A helical glutamate, with a lysine one turn away, marks the site addressed here on a DUF29 domain-containing protein from Oscillatoriophycideae. The binder is a nanobody of 124 residues, and both chains are numbered sequentially, without an antibody scheme. All structures and binding effects below are computed, and none is an experimental finding.

Target sequence: MGRSEKTAVKSLSLQITIHLLLYQFWTTERERNSNHWAAEMITFRVQLEDKLTTDLSKFLELELDNIYENARLIAEKKTGLKNLPIICPYSLTQILEKQWFPDTDNQ

Starting nanobody: QVQLQQSGGGLVQAGGSLRLSCAASGRTSSLLTMGWFRQAPGKEREFVGGIKLINNTTTYADSVRGRFTISRDDAKATVYLQMNSLKPEDTAVYYCATGLAVTPLELLTDESIWGQGTQVTVSS

This is the structural model for those sequences.
């Protein structure tokens, strides 16, 4: 399994995870942007599904905490939010599932 | 740690129906496929059908296509195998499996988590 394949699936997973955090926690921007973020997540999920192999899924599972930590730092810089979860609140299944989006009924 | 609990099964006459259940419990995060397999006495474990959890795509072995249907209840982390038009040759221990394999068939040869097995007996 080549380094470029691992880099590609990590990059796609990172983008999805950033958008999950924006969708779930950036409540002041959600009303204007949630459809846009959802559409981008679906786009990244389609691309990731096309690349994913069983070996790459195992790689992503092992890397999930690292991917999340980077996504959290980027989302914090993008939004100014300071209290995003320190522990990844998403499973690999949730990251990859095309039509799954976090619950937003809390505001 | 993920655990699979199977239920259903039993004795039924040919032409009858049964529904098997496979419920996942424990740390169920990061599972990508679930599959059904069966093993008759003296035979190798064989693929029956499966589902990709990320898009709900189902796949079936030719011997059961049109007779067996897989469905999923996301709220209960449960996958079902509806078996219709049962034949004596469907007699076997049925197993469910899950894991990080991206296709259900790969669950047979990859590192997978297996249920305990459920006997299905079809009498003529």

The glutamate is target Glu61 and the lysine is Lys58. Around them, the target presents Glu49, Thr54, Ser57, Leu92, Thr93 and Leu96 on helices, and Leu52, Thr53 and Glu97 in loops. Each trial modifies the working design, the best sequence up to that point, and is compared with it.

## Trial 1

L32Q replaces a CDR1 leucine resting on target Leu96, and V102I a CDR3 valine lying against target Leu52, Thr53 and Thr54. The predicted effect on binding is a large impairment. No reliable complex emerges, and the pair is dropped. Glutamine may suit a leucine neighbour poorly, and isoleucine may crowd the valine's place.

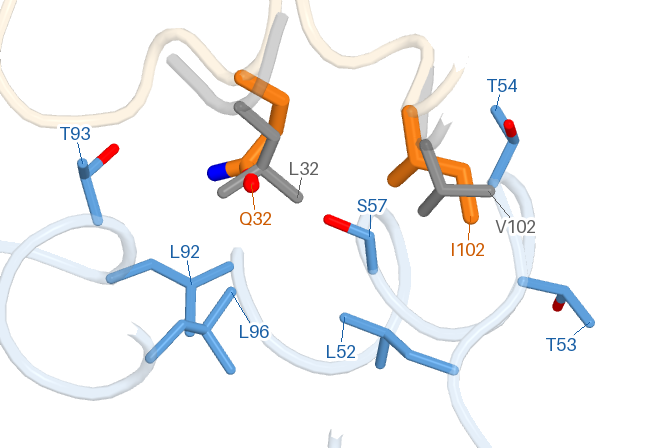
V102I and L32Q near target Leu52, Thr54 and Leu96, with old side chains in gray, new ones in orange and target residues in blue. Each close-up shows one of several predicted models, with close polar atoms joined by dashes; the discussion ignores those that don't recur across predictions.

## Trial 2

I54Q and N55H alter CDR2, where Ile54 contacts target Glu49 and Leu96, and Asn55 hydrogen-bonds to Glu49. With these replacements, the binder's modelled hold loosens greatly. Its placement becomes uncertain, perhaps because glutamine gives up nonpolar contact and histidine cannot match the amide's bonding geometry.

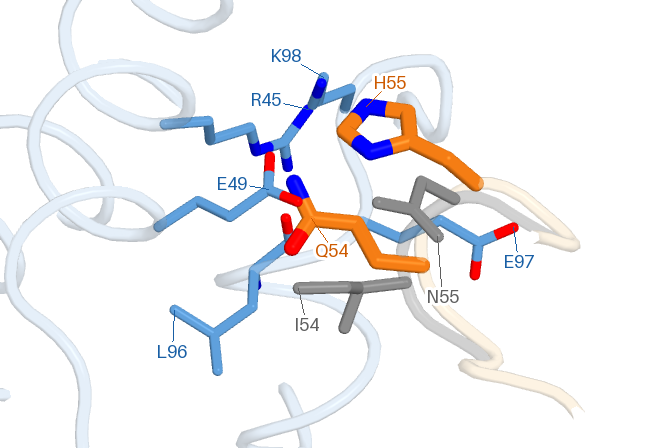
I54Q and N55H, overlaid on the working design's pose, near target Glu49 and Leu96.

## Trial 3

L100S and E106Y alter CDR3. Leu100 lies against target Lys58 and Glu61, its backbone bonded to Ser57, while Glu106 hydrogen-bonds to target Thr54. In this variant, predicted recognition is far poorer. No dependable pose is found. Serine probably leaves the aliphatic parts of Lys58 and Glu61 uncovered, and tyrosine may not replace the carboxylate's bond.

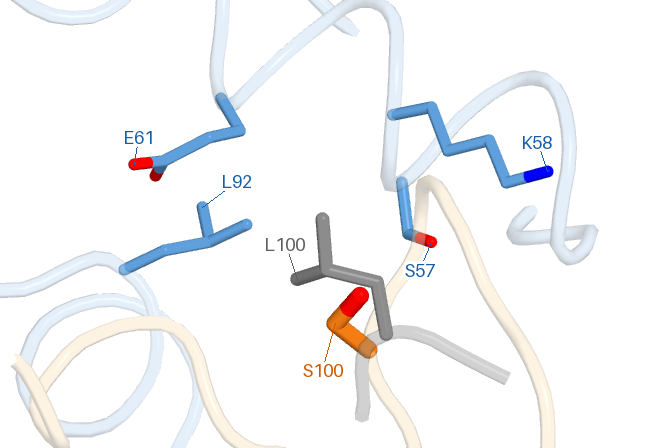
L100S, overlaid on the working design's pose, near target Ser57, Lys58 and Glu61.

## Trial 4

S30Y accompanies I54Q. Binder Ser30 hydrogen-bonds to target Glu61 and the backbone of Leu92, while Ile54 meets target Glu49 and Leu96. So modified, the binder falls steeply in computed affinity. The complex is left undefined. A tyrosine ring may be too large for the serine's niche, although I54Q is again a possible cause.

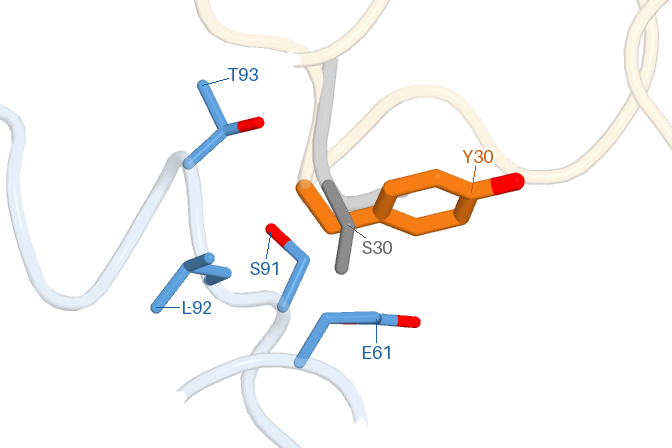
S30Y, overlaid on the working design's pose, near target Glu61 and Leu92.

## Trial 5

L32N and L100F replace the binder leucines that meet target Leu96 and the Lys58–Glu61 stretch, respectively. The variant is predicted to underperform the working design by far. It has no trustworthy placement. Asparagine removes nonpolar surface, whereas phenylalanine retains it in a larger, flatter shape that may not fit.

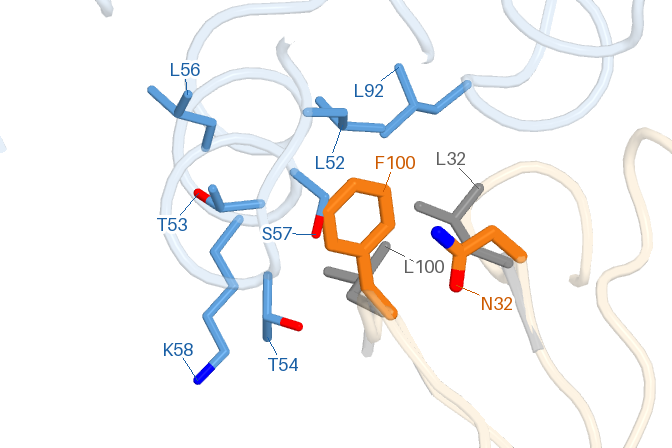
L100F and L32N, overlaid on the working design's pose, near target Leu52, Ser57 and Lys58.

## Trial 6

S29R and L53F change peripheral binder residues: Ser29 only grazes target Thr93, and Leu53 target Glu97. Against the working design, the variant wins on predicted affinity, and both replacements are carried forward.

Arg29 brushes target Glu61, Ser91 and Leu92, and Phe53 brushes Thr93 and Glu97. Elsewhere, binder Ile54 gains a main-chain hydrogen bond with target Lys98, and framework Arg72 a salt bridge with target Glu97. The benefit may therefore come indirectly, through a better-seated binder.

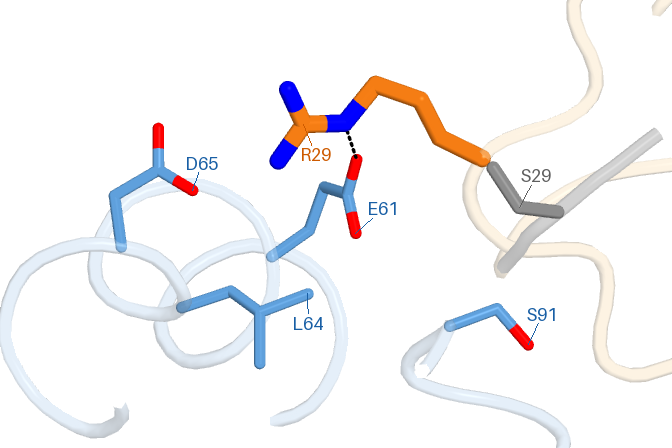
S29R near target Glu61, Asp65 and Ser91.

## Trial 7

L32I alters the binder's contact with target Leu96, and A101R replaces an alanine that just reaches target Thr54. The computed result is a probable severe impairment, and neither is kept.

Ile32 only skims Leu96 and its neighbours. Arg101 lies against Thr54 but brings positive charge close to target Lys58, whose salt bridge shifts from binder Asp110 to Glu111. Looser packing and repulsion plausibly outweigh the new contacts that binder Arg29 makes with target Leu64 and Leu92.

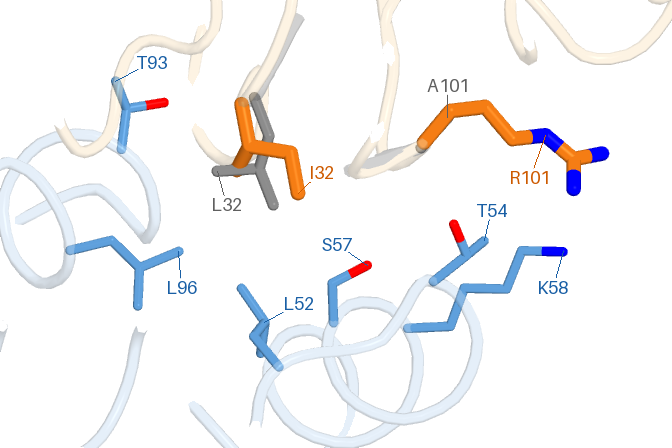
L32I and A101R near target Thr54, Lys58 and Leu96.

## Trial 8

L32S and L100N remove the binder leucines facing target Leu96 and target Lys58 and Glu61. With both changed, the predicted hold is much looser. No settled pose remains, which suggests that small polar side chains cannot stand in for this hydrophobic packing.

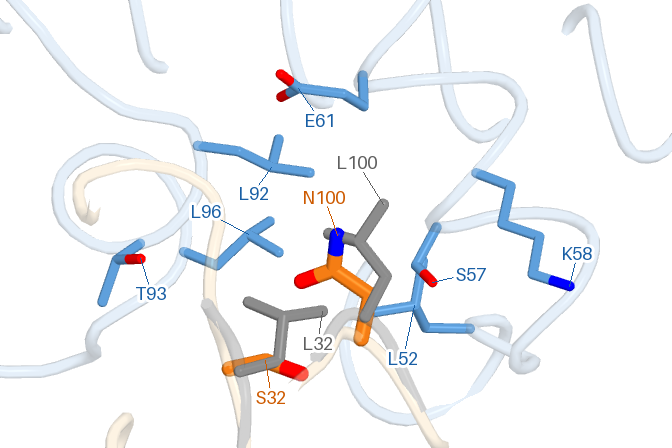
L100N and L32S, overlaid on the working design's pose, near target Lys58, Glu61 and Leu96.

## Trial 9

S30D and L100A approach target Glu61 from two binder loops, where Ser30 hydrogen-bonds to it and Leu100 rests against it. Modelled recognition in this variant is much poorer. The binder cannot be placed with confidence. Aspartate would probably repel Glu61, and alanine would leave a gap.

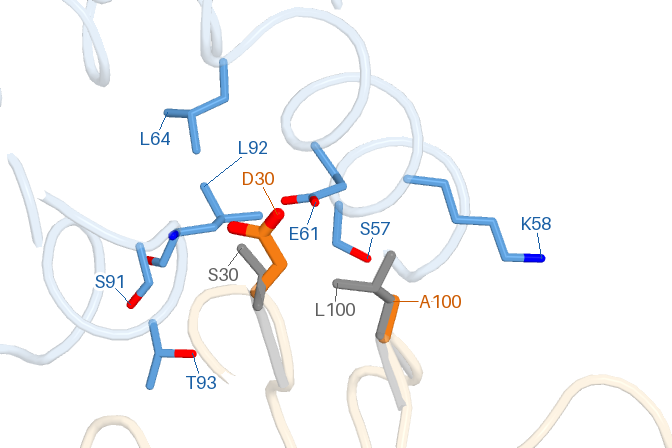
L100A and S30D, overlaid on the working design's pose, near target Lys58, Glu61 and Leu92.

## Trial 10

R29V and L31I modify CDR1, where Arg29 lightly touches target Glu61, Ser91 and Leu92, and the Leu31 backbone bonds to target Thr93. Through these replacements, predicted affinity rises, and both enter the working design.

Val29 makes no persistent contact, and Ile31 keeps the bond to Thr93. The contacts do not explain the gain, though β-branched residues might steady the loop.

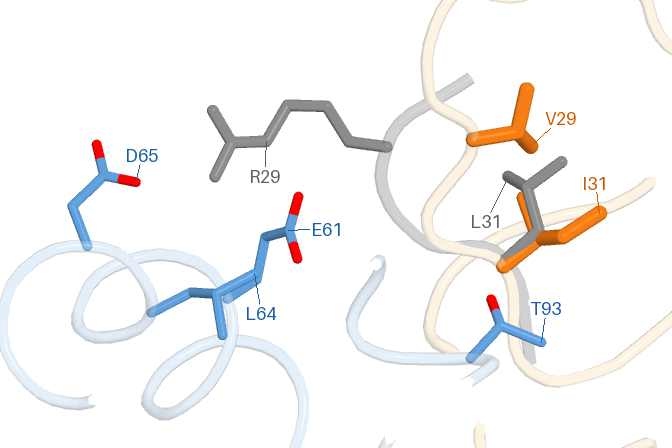
R29V and L31I near target Glu61, Asp65 and Thr93.

## Trial 11

F53S removes a binder ring that now rests on target Thr93, and E106R reverses the charge of the binder residue bonded to target Thr54. The variant is expected to underperform the working design badly. No credible complex forms. Serine offers little packing surface, and arginine cannot accept a hydrogen bond as glutamate can.

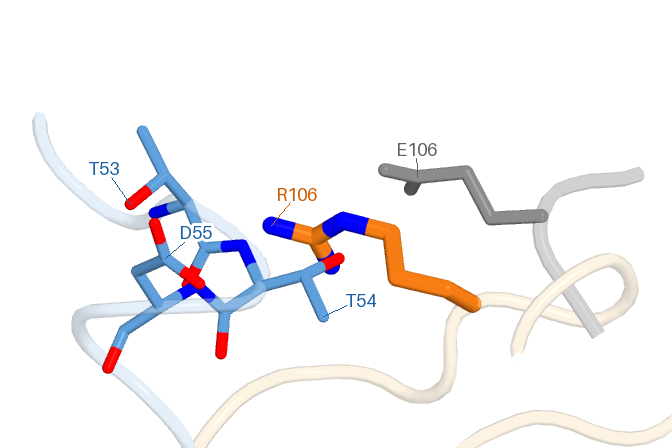
E106R, overlaid on the working design's pose, near target Thr53, Thr54 and Asp55.

## Trial 12

F53Q replaces the same ring on target Thr93, while A101T enlarges the binder alanine at the edge of target Thr54. Against the working design, the variant loses heavily on predicted affinity. Its pose is unresolved. Lost nonpolar contact at position 53 or crowding at 101 could be responsible.

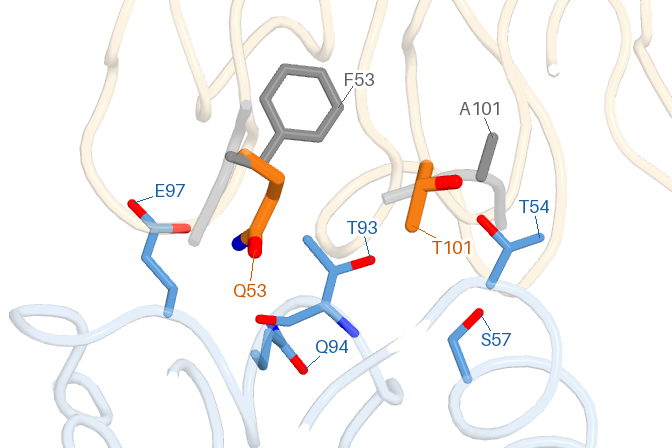
F53Q and A101T, overlaid on the working design's pose, near target Thr54, Thr93 and Glu97.

## Trial 13

S30L replaces the binder serine bonded to target Glu61 and Leu92, and L100D the leucine lying across target Lys58 and Glu61. The prediction is a major impairment of binding. Again no reliable pose results. Each position seems to receive the other's chemistry: Leu30 cannot hydrogen-bond through its side chain, and Asp100 would put negative charge beside Glu61.

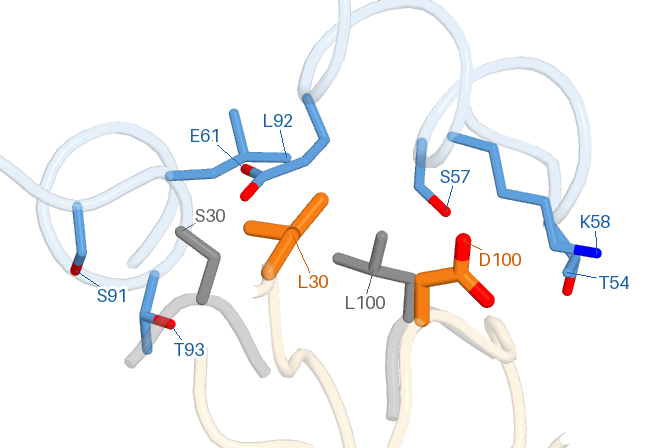
S30L and L100D, overlaid on the working design's pose, near target Lys58, Glu61 and Leu92.

## Trial 14

S30N changes binder Ser30, the hydrogen-bonding partner of target Glu61 and Leu92, and E111D shortens a CDR3 glutamate with no lasting target contact. With this pair, the modelled hold tightens, and both are retained.

Asn30 preserves the hydrogen bonds and now packs against Glu61 as well as Leu92. Asp111 stays clear of the target, and binder Ile54 loses contact with target Leu96. A compact amide may fill the niche better than serine, but its effect is not separated from that of E111D.

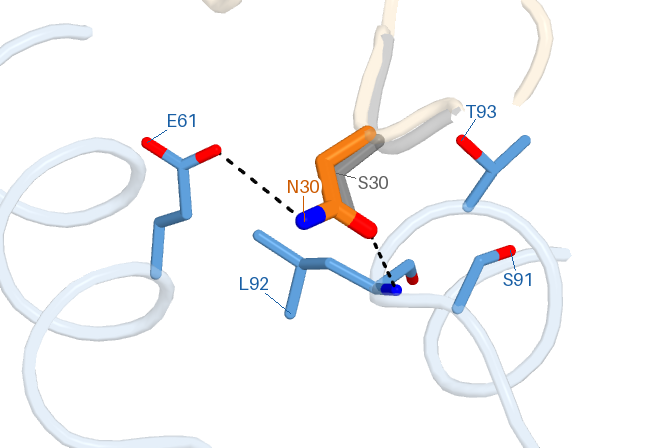
S30N near target Glu61 and Leu92.

## Trial 15

V29R and I54V replace binder Val29, whose backbone now bonds to target Thr93, and Ile54, which contacts target Glu49 and pairs with the Lys98 backbone. Predicted recognition is poorer in this variant, which is set aside.

Arg29 forms a salt bridge with target Asp65 and bonds to the backbones of Cys88 and Tyr90, while Val54 moves against target Leu96 and Glu97. However, binder Phe53 leaves Thr93, and the Asn55 and Asn56 hydrogen bonds to target Glu49 and Glu97 are lost. Despite a new Asn55 backbone bond to Glu97, the rearranged CDR2 appears to cost more than the arginine gains.

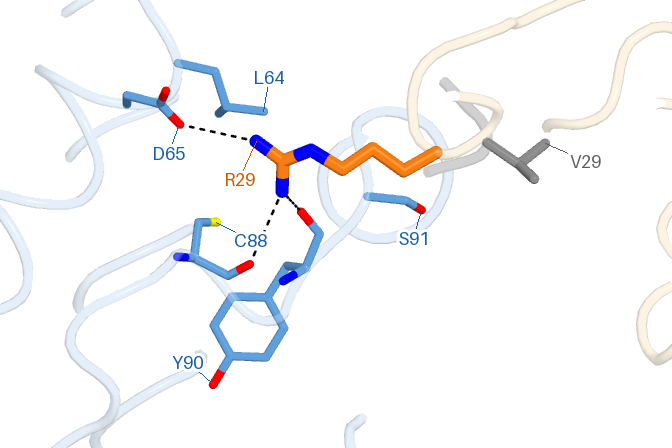
V29R near target Asp65, Cys88 and Tyr90.

## Trial 16

N30R replaces the binder amide bonded to target Glu61 and Leu92, and I31L restores the original residue where the backbone bonds to target Thr93. So modified, the binder drops sharply in computed affinity.

Arg30 forms a salt bridge with Glu61 but gives up Leu92, and Leu31 keeps its backbone bond. Binder Val29 and Phe53 lose Thr93, and Asn56 loses target Glu97, although Ile54 regains Leu96. The long arginine may displace the loops, so that charge pairing alone does not compensate.

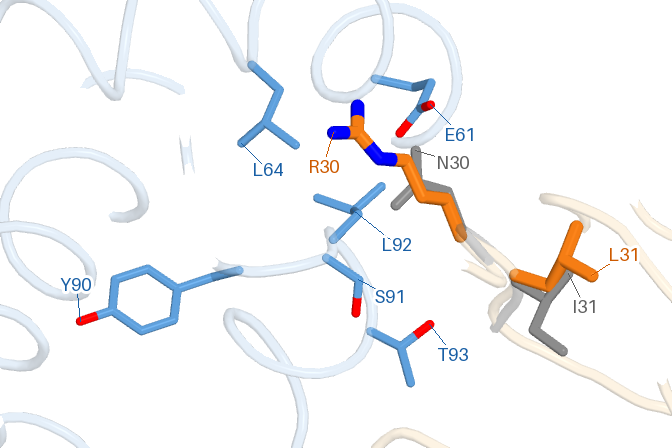
N30R and I31L near target Glu61, Leu92 and Thr93.

## Trial 17

V29R is combined with V102I. Binder Val29 bonds through its backbone to target Thr93, and Val102 sits against target Leu52, Thr53 and Thr54. The variant is predicted to fall far short of the working design.

Arg29 contacts target Ser91 and the Leu92 backbone instead, and Ile102 retains the valine's contacts, including its backbone bond to Thr54. Binder Asn30 no longer packs against Leu92, while Ile54 regains target Leu96. These modest shifts do not readily explain so large a loss.

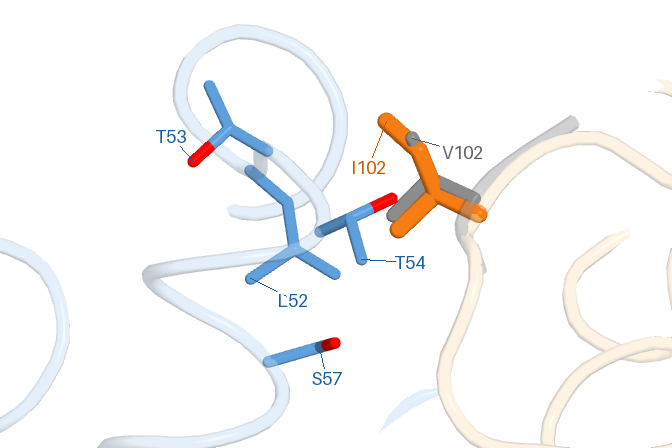
V102I near target Leu52, Thr53 and Thr54.

## Final design

The best design is that of trial 14, which differs from the start by S29V, S30N, L31I, L53F and E111D. It is predicted to bind far better than the starting nanobody, and its interface is modelled with confidence.

Final nanobody: QVQLQQSGGGLVQAGGSLRLSCAASGRTVNILTMGWFRQAPGKEREFVGGIKFINNTTTYADSVRGRFTISRDDAKATVYLQMNSLKPEDTAVYYCATGLAVTPLELLTDDSIWGQGTQVTVSS

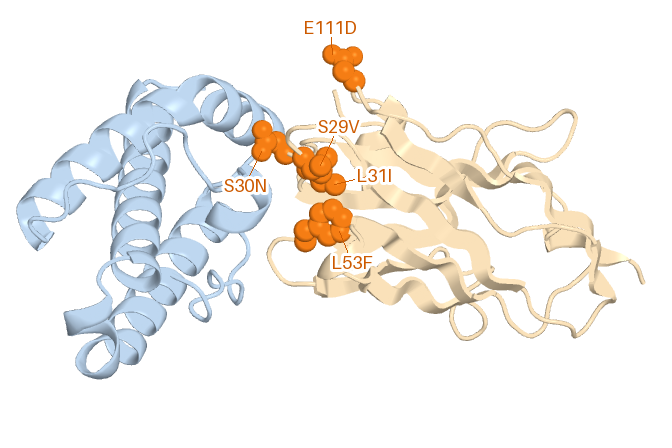
The final complex, with the target in pale blue, the binder in pale orange and side chains that differ from the start as orange spheres.

## What the target prefers

Because replacements are always paired, preferences at single positions remain inferences. The predictions favor a compact, neutral hydrogen-bonding residue at binder position 30, such as asparagine, to bridge target Glu61 and the Leu92 backbone. Valine and isoleucine flank it, bonding to target Thr93 through their main chains.

They also favor nonpolar residues of particular shape: Leu32 against target Leu96, Leu100 across Lys58 and Glu61, Val102 against Leu52 to Thr54, Phe53 on Thr93, and Ile54 beside Glu49. Around these, binder Asn55 pairs with target Glu49, Asn56 and Arg72 with Glu97, Glu106 with Thr54, and Asp110 with Lys58.

The predictions disfavor polar substitutes for the packing residues and bulky, hydrophobic or charged side chains at position 30. They likewise disfavor enlarging Ala101, especially with positive charge near target Lys58. Even conservative replacements at 32 and 102 appear only in much weaker predicted binders, and a new salt bridge offers no expected advantage when established contacts are lost with it.